# Fitting a minibinder to an AAA family ATPase

A helix-borne tryptophan marks this site on an AAA family ATPase from Anaerovibrio. The site also includes a loop with backbone groups available for hydrogen bonding, along with tyrosine and lysine side chains. The binder is a helical miniprotein of 85 residues.

Target sequence: MIINMMDSIVVLLRGVPGSGKSSWIKDQHLDDYTISLDKIRLMLSNPVKTQQGYYEINQAVSKKAWKLAYECLKSRMDNGGTTFFDATFMNAYLINYVKNLAADFGYTILIIDFTSVGLAEAKRRNQLRRGTIRYVPEHVLDEMWQEGATMTFEGISRIDYREVKAVIGF

Starting binder sequence: MSKEEKLLKDILKFLDKVIKSLEEGTDSVYENSESYYGMVYAAKEYMNEKGVDITQDELIEKLENLELAKEIKKWFEEALKEVQQ

A model of the two together, with the target as the first chain:
Amino acid sequence: MIINMMDSIVVLLRGVPGSGKSSWIKDQHLDDYTISLDKIRLMLSNPVKTQQGYYEINQAVSKKAWKLAYECLKSRMDNGGTTFFDATFMNAYLINYVKNLAADFGYTILIIDFTSVGLAEAKRRNQLRRGTIRYVPEHVLDEMWQEGATMTFEGISRIDYREVKAVIGF
Amino acid sequence: MSKEEKLLKDILKFLDKVIKSLEEGTDSVYENSESYYGMVYAAKEYMNEKGVDITQDELIEKLENLELAKEIKKWFEEALKEVQQ
Repeated sequence: MIINMMDSIVVLLRGVPGSGKSSWIKDQHLDDYTISLDKIRLMLSNPVKTQQGYYEINQAVSKKAWKLAYECLKSRMDNGGTTFFDATFMNAYLINYVKNLAADFGYTILIIDFTSVGLAEAKRRNQLRRGTIRYVPEHVLDEMWQEGATMTFEGISRIDYREVKAVIGF
Repeated sequence: MSKEEKLLKDILKFLDKVIKSLEEGTDSVYENSESYYGMVYAAKEYMNEKGVDITQDELIEKLENLELAKEIKKWFEEALKEVQQ
């Protein structure tokens, strides 16, 4: 499948931390066309030190980060063209919220699914991030996976990340 | 199990996490912020469908208070009982 940047699609990147979503975006040269929650959090606050002594992206700004992400999404849909949304999308109710929001602008959604990577491999890759702000505690990966790995998607297009690429025409 | 019953059970599991986080004085419920905002949306939509006039921001504010979170949980427990009859 080839994604055209002129289409009216919101592309949701689905997978836990360590599943390769950011690497895929980078390899496709899509960084400037992607709404990233972690990037927005860093625009709002420096990393914070945990009680365990390591630095992590500040989750306390998440309420403002999500509001800004939705404003960016609405603005991009109002101006036309494809937007990529880099989060985890392991919660079905959140996916449905974005689907309904997109529909108000005449947009459809496409899920690019990274869960073929699997939880064990995602954990292994996440351990390589240990000591960086990108590291996510393993219990959080477990919770995300338990919530979303086996969910079904009625009326939502979904494709494995290995079967899709984007074409930027500018 | 009906789609409504599953939804209410999912919301109640979420509210248990919110209350536990408040009782412990931690931010553990926000470690998966997508789940938090997804479940708040689901809870708000269900309450609106049942005639409770509440916005997502108002629900979030209530869920940051332990006693109000317990009241919201009780409301959903009663809704689940009604669906199961």

Every structure and every effect on binding described here comes from computation, with nothing measured in the laboratory. Each mutant is made from and compared with the working design, the best binder so far. All substitutions are in the binder.

## Helices 1 and 2 against the target's aromatic residues

What happens with K to Y at position 3, Y to H at position 37 and G to T at position 38?

Together they are predicted to impair binding severely. In the starting binder, Y37 on helix 2 lies against target S62, K63 and W66, while G38 grazes target N91, Y93 and L94. Binder K3, on helix 1, only brushes target E154. The mutant cannot be placed reliably on the target, so its contacts are unknown, and no single substitution can be blamed.

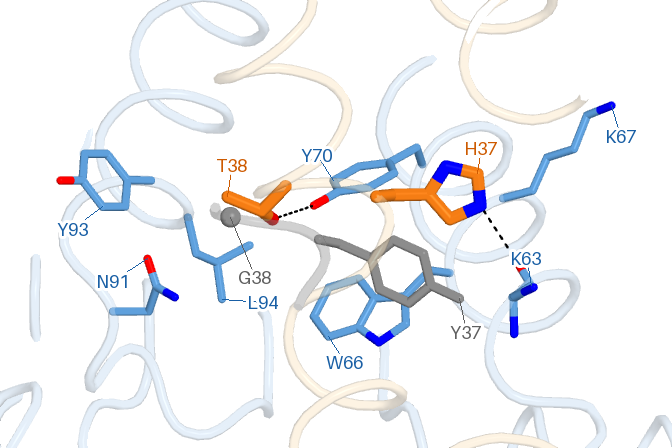
Y to H at position 37 and G to T at position 38 near target K63, W66, Y93 and L94, with old side chains gray, new ones orange and target residues blue. Only one of the repeated predictions is pictured each time, with dashes for its possible hydrogen bonds; a bond that most other predictions lack is treated as absent in the text.

How does D to A at position 10 fare?

Predicted binding is essentially unchanged. Binder D10, on helix 1, hydrogen bonds to target Y93, whereas alanine makes no lasting contact. That bond appears dispensable, though the working design keeps D10.

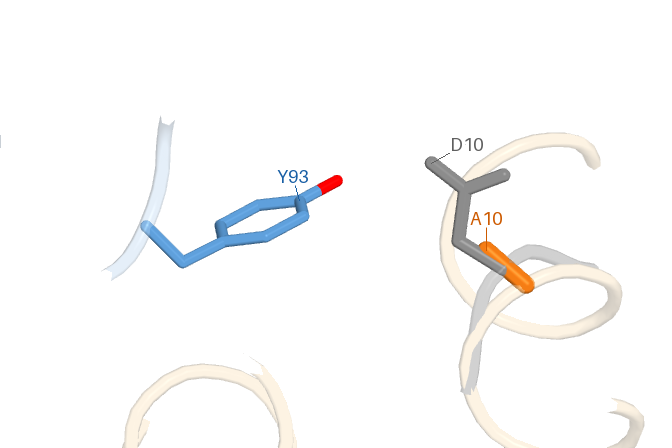
D to A at position 10, beside target Y93.

What does E to L at position 34 do?

It is predicted to impair binding. Binder E34, on helix 2, nestles among target W66, A87, T88 and L94, hydrogen bonding to the T88 side chain and the backbone of T88 and F89. Leucine touches target T88 and M144 but cannot form those bonds. The binder shifts, gaining contacts with target K63 and K67 while losing hydrogen bonds to R41 and E147. This suggests that the target loop needs a polar partner.

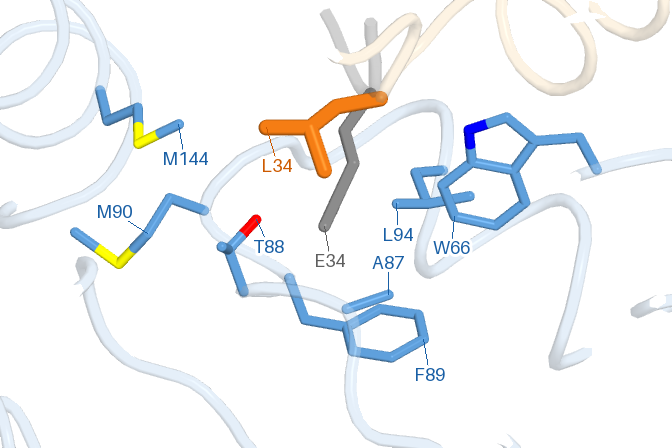
E to L at position 34, among target W66, T88, F89 and M144.

And G to L at position 38?

This substitution is predicted to impair binding greatly, and no dependable bound arrangement emerges. Glycine, with no side chain, already skims target N91, Y93 and L94, so leucine probably has no room. Crowding could also account for the earlier mutant with threonine here.

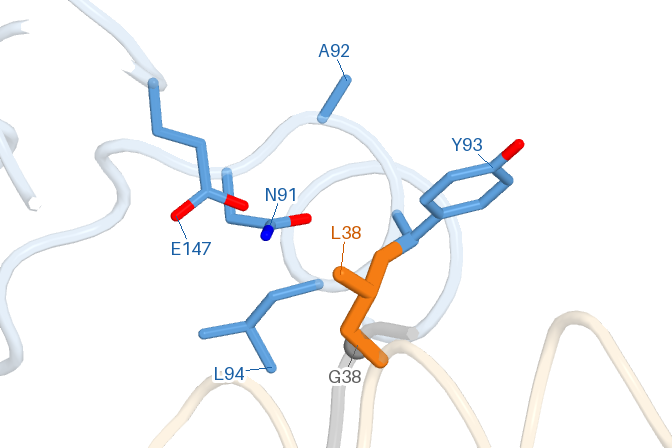
G to L at position 38, facing target N91, Y93 and L94.

What follows from Y to F at position 41?

Little changes in predicted binding, and the working design stays as it is. Either ring on helix 2 rests against target Y97, so the tyrosine hydroxyl seems to add little.

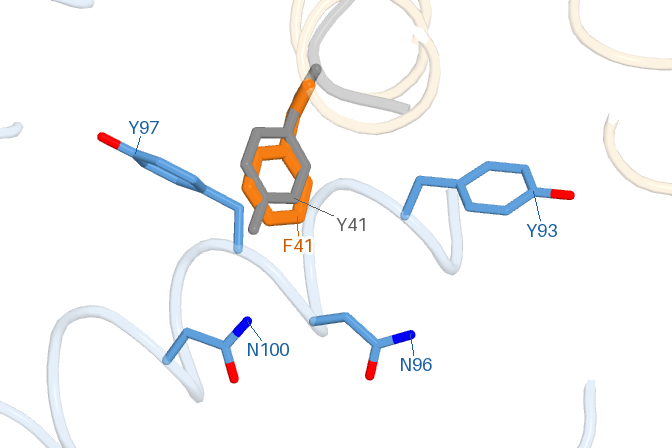
Y to F at position 41, near target Y93, Y97 and N100.

What does E to D at position 34 do?

It is predicted to improve binding greatly, and D34 enters the working design. Aspartate keeps the hydrogen bonds to target T88 and the T88 and F89 backbone, and still sits against W66 and L94. It no longer touches target A87, and binder Y37 stops leaning on target K63. The contacts alone do not explain the gain. Possibly the shorter, less flexible side chain presents the same carboxylate to the loop with less strain.

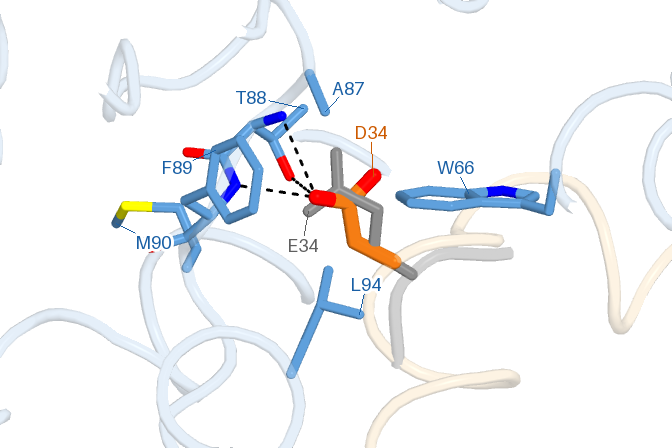
E to D at position 34, among target W66, T88, F89 and L94.

## Around target S62 and K63

How does Y to F at position 37 turn out?

Phenylalanine is predicted to improve binding and is carried forward. The tyrosine touches target S62 and W66 and hydrogen bonds to the K63 backbone. Phenylalanine gives up that bond but lies against S62, W66 and K63 alike. A snug nonpolar fit, perhaps using the hydrocarbon stretch of the lysine, seems to matter more here than the hydroxyl.

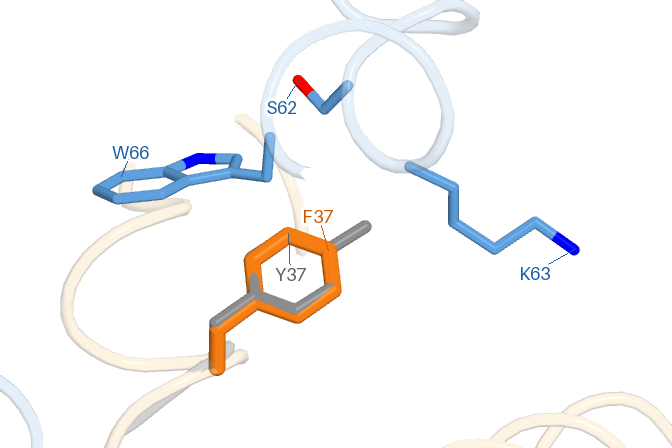
Y to F at position 37, with target S62, K63 and W66.

What about E to D at position 64?

The prediction is about level with the working design, which keeps E64. Both acids reach from helix 3 to form a salt bridge with target K63, although the shorter one loses its packing against that lysine. Elsewhere, binder I60 meets target K63 and binder N32 bonds to target E147, while binder Y30 leaves target Q59. These changes may simply offset one another.

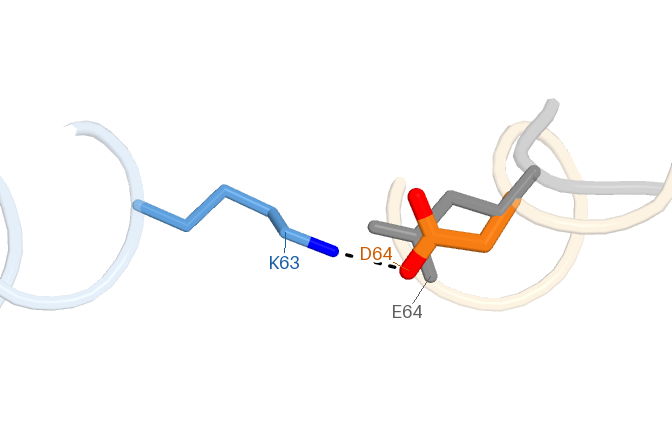
E to D at position 64, opposite target K63.

What comes of combining E to F at position 31, N to R at position 32 and I to L at position 60?

The combination is predicted to impair binding sharply. Binder loop residues E31 and N32 normally rest on target V140 and M144. In the mutant, F31 finds no stable partner and R32 turns to target Q59 and S62, while L60 on helix 3 makes fuller contact with target K63. The binder moves, and target R41 trades its hydrogen bond with binder S33 for a salt bridge with D34. Displacement of the loop is a plausible cause, but the substitutions are not tested separately.

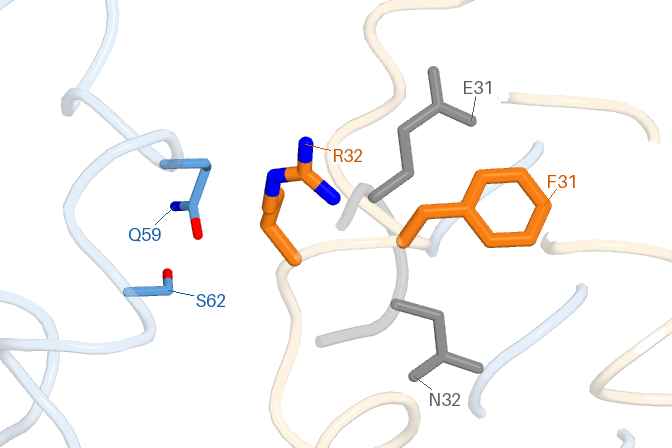
N to R at position 32 and E to F at position 31 with target Q59 and S62, the old binder overlaid on the new pose.

## Along helix 2, from target Y97 to the T88 loop

What is the effect of Y to I at position 41?

It leaves predicted binding much the same and is not kept. In the current working design, Y41 both touches target Y97 and hydrogen bonds to target N100. Isoleucine retains only the Y97 contact, suggesting that neither the ring nor the bond is essential.

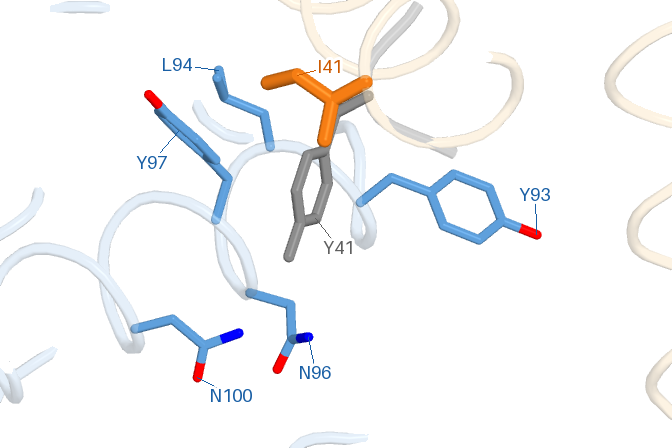
Y to I at position 41, near target Y93, Y97 and N100.

How do N to I at position 32, D to H at position 34 and A to I at position 42 work together?

They are predicted to impair binding heavily. Binder H34 touches target W66 and N91 but lacks aspartate's hydrogen bonds to T88 and F89. Binder I32 loses the contact with target M144, while I42 meets target Y93 as alanine does. The whole binder shifts, and its S33 lets go of target R41. Losing the carboxylate is a likely contributor, in line with the leucine result at position 34, though its share is uncertain.

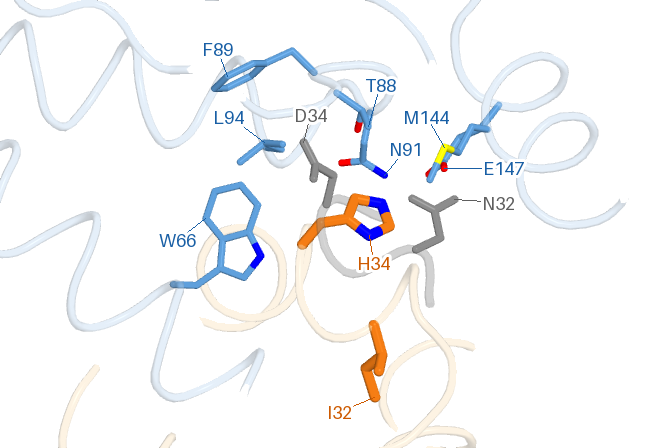
D to H at position 34 and N to I at position 32, with target W66, T88, N91 and M144.

What happens with Y to P at position 41, E to D at position 64 and W to Y at position 75?

This mutant is predicted to improve binding, and all three substitutions join the working design. Binder P41 keeps the contact with target Y97 without the bond to N100, and D64 keeps the salt bridge to target K63. Position 75, on helix 4, has no lasting target contact with either side chain. Binder D10 gains packing against target Y93, N32 bonds to target E147, and I60 meets target K63.

The N32 and I60 contacts also appear with D64 alone, which makes no clear difference. The benefit therefore probably involves P41, Y75 or the combination. Proline often disturbs a helix and might adjust how this one sits, but the contacts do not settle the cause.

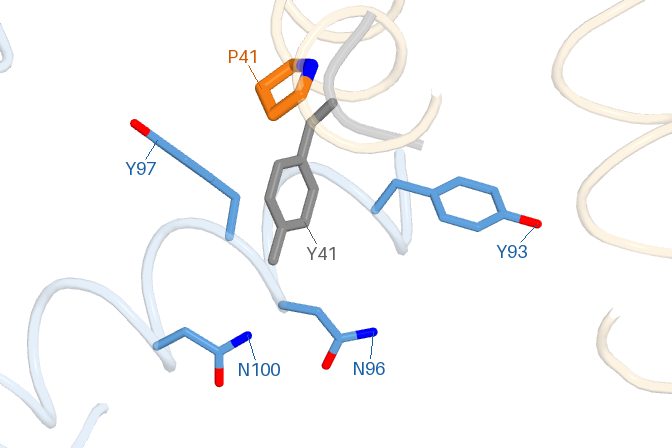
Y to P at position 41, near target Y93, Y97 and N100.

## The loop before helix 2 and its neighbours

What results from S to W at position 28, M to T at position 39 and Q to W at position 56?

The set is predicted to impair binding substantially. Binder M39 on helix 2 lies against target Y93, whereas the shorter threonine hardly reaches Y93 or N91. Loop residue S28 grazes target K63, but W28 has no consistent partner. On helix 3, position 56 swaps a faint contact with target Y97 for packing against K67. Binder N32 also loses hold of target M144 and E147. The losses at positions 39 and 32 may outweigh the new tryptophan contact.

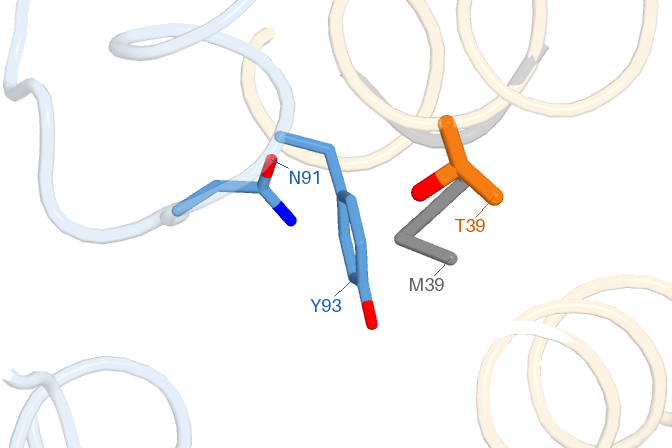
M to T at position 39, beside target N91 and Y93.

And D to Y at position 27, D to M at position 34 and Q to L at position 56?

These are predicted to impair binding by a wide margin. Binder M34 spreads across target T88, F89, M90, N91, M144 and E147, yet makes none of aspartate's hydrogen bonds. Position 27 only brushes target A60 either way, and L56 loses the faint touch on target Y97. Position 34 is the likeliest cause, although it is not isolated here: broad nonpolar contact seems a poor replacement for bonds to the loop.

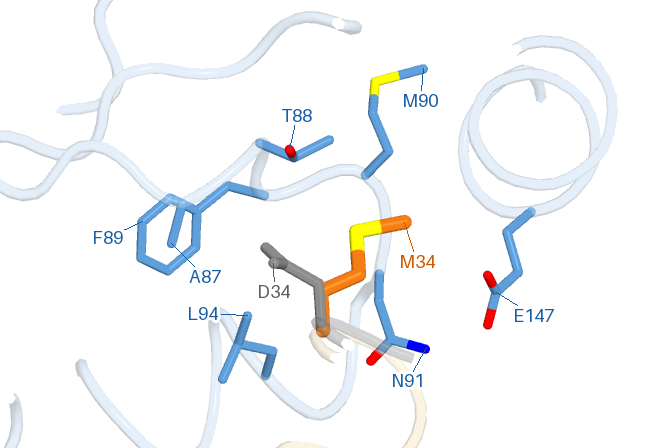
D to M at position 34, among target T88, F89, M90, N91 and E147.

How does a mutant with D to N at position 27, D to E at position 64 and A to V at position 69 compare?

Binding is predicted to stay about the same, so none of these is adopted. Binder N27 makes fuller contact with target A60 than aspartate does, and E64 preserves the salt bridge to target K63. Position 69, on helix 4, has no persistent target contact before or after. These mild substitutions appear to leave the main interactions intact.

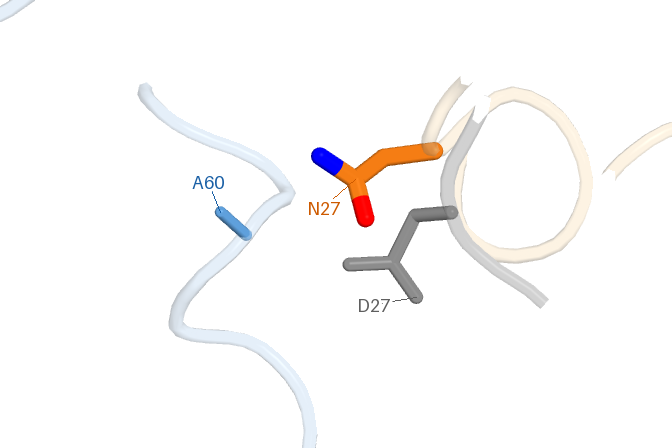
D to N at position 27, beside target A60.

## The whole interface

The best design overall has this sequence: MSKEEKLLKDILKFLDKVIKSLEEGTDSVYENSDSYFGMVPAAKEYMNEKGVDITQDELIEKLDNLELAKEIKKYFEEALKEVQQ

It carries E to D at position 34, Y to F at position 37, Y to P at position 41, E to D at position 64 and W to Y at position 75. Together these are predicted to improve binding greatly over the start, and the interface is modelled with confidence.

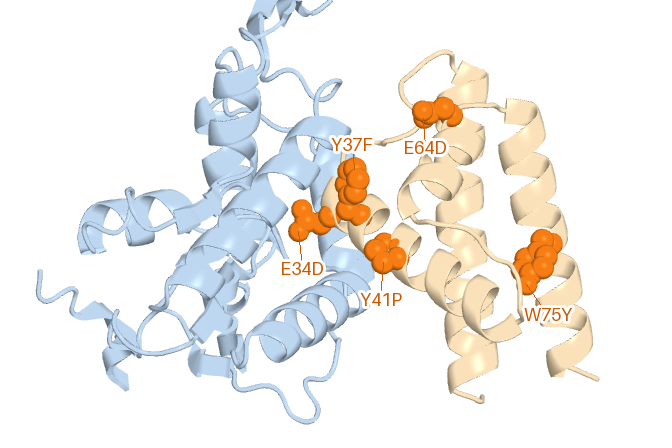
The final complex, with the target pale blue, the binder pale orange and side chains that differ from the start as orange spheres.

What does this target want from a binder?

Above all, the predictions favor a short carboxylate at binder position 34, hydrogen bonded to the target's T88 and F89 loop beside W66. They also favor phenylalanine at position 37 against target S62, K63 and W66, and glycine at position 38, where helix 2 passes close to target Y93 and L94.

Around that core, the favored design keeps small polar side chains, with S33 bonding to target R41 and W66, and N32 and S35 to target E147. Nonpolar L7, M39 and A42 cover target Y93. On helix 3, D57 pairs with target K67, and either acid at position 64 pairs with target K63. Position 41 accepts varied side chains against target Y97, and position 10 can do without its hydrogen bond.

The predictions argue against a hydrophobic residue at position 34 and against bulk at position 38. Less certainly, because the evidence comes from combined substitutions, they also discourage histidine at position 34, large replacements in the loop at positions 28, 31 and 32, and shortening M39.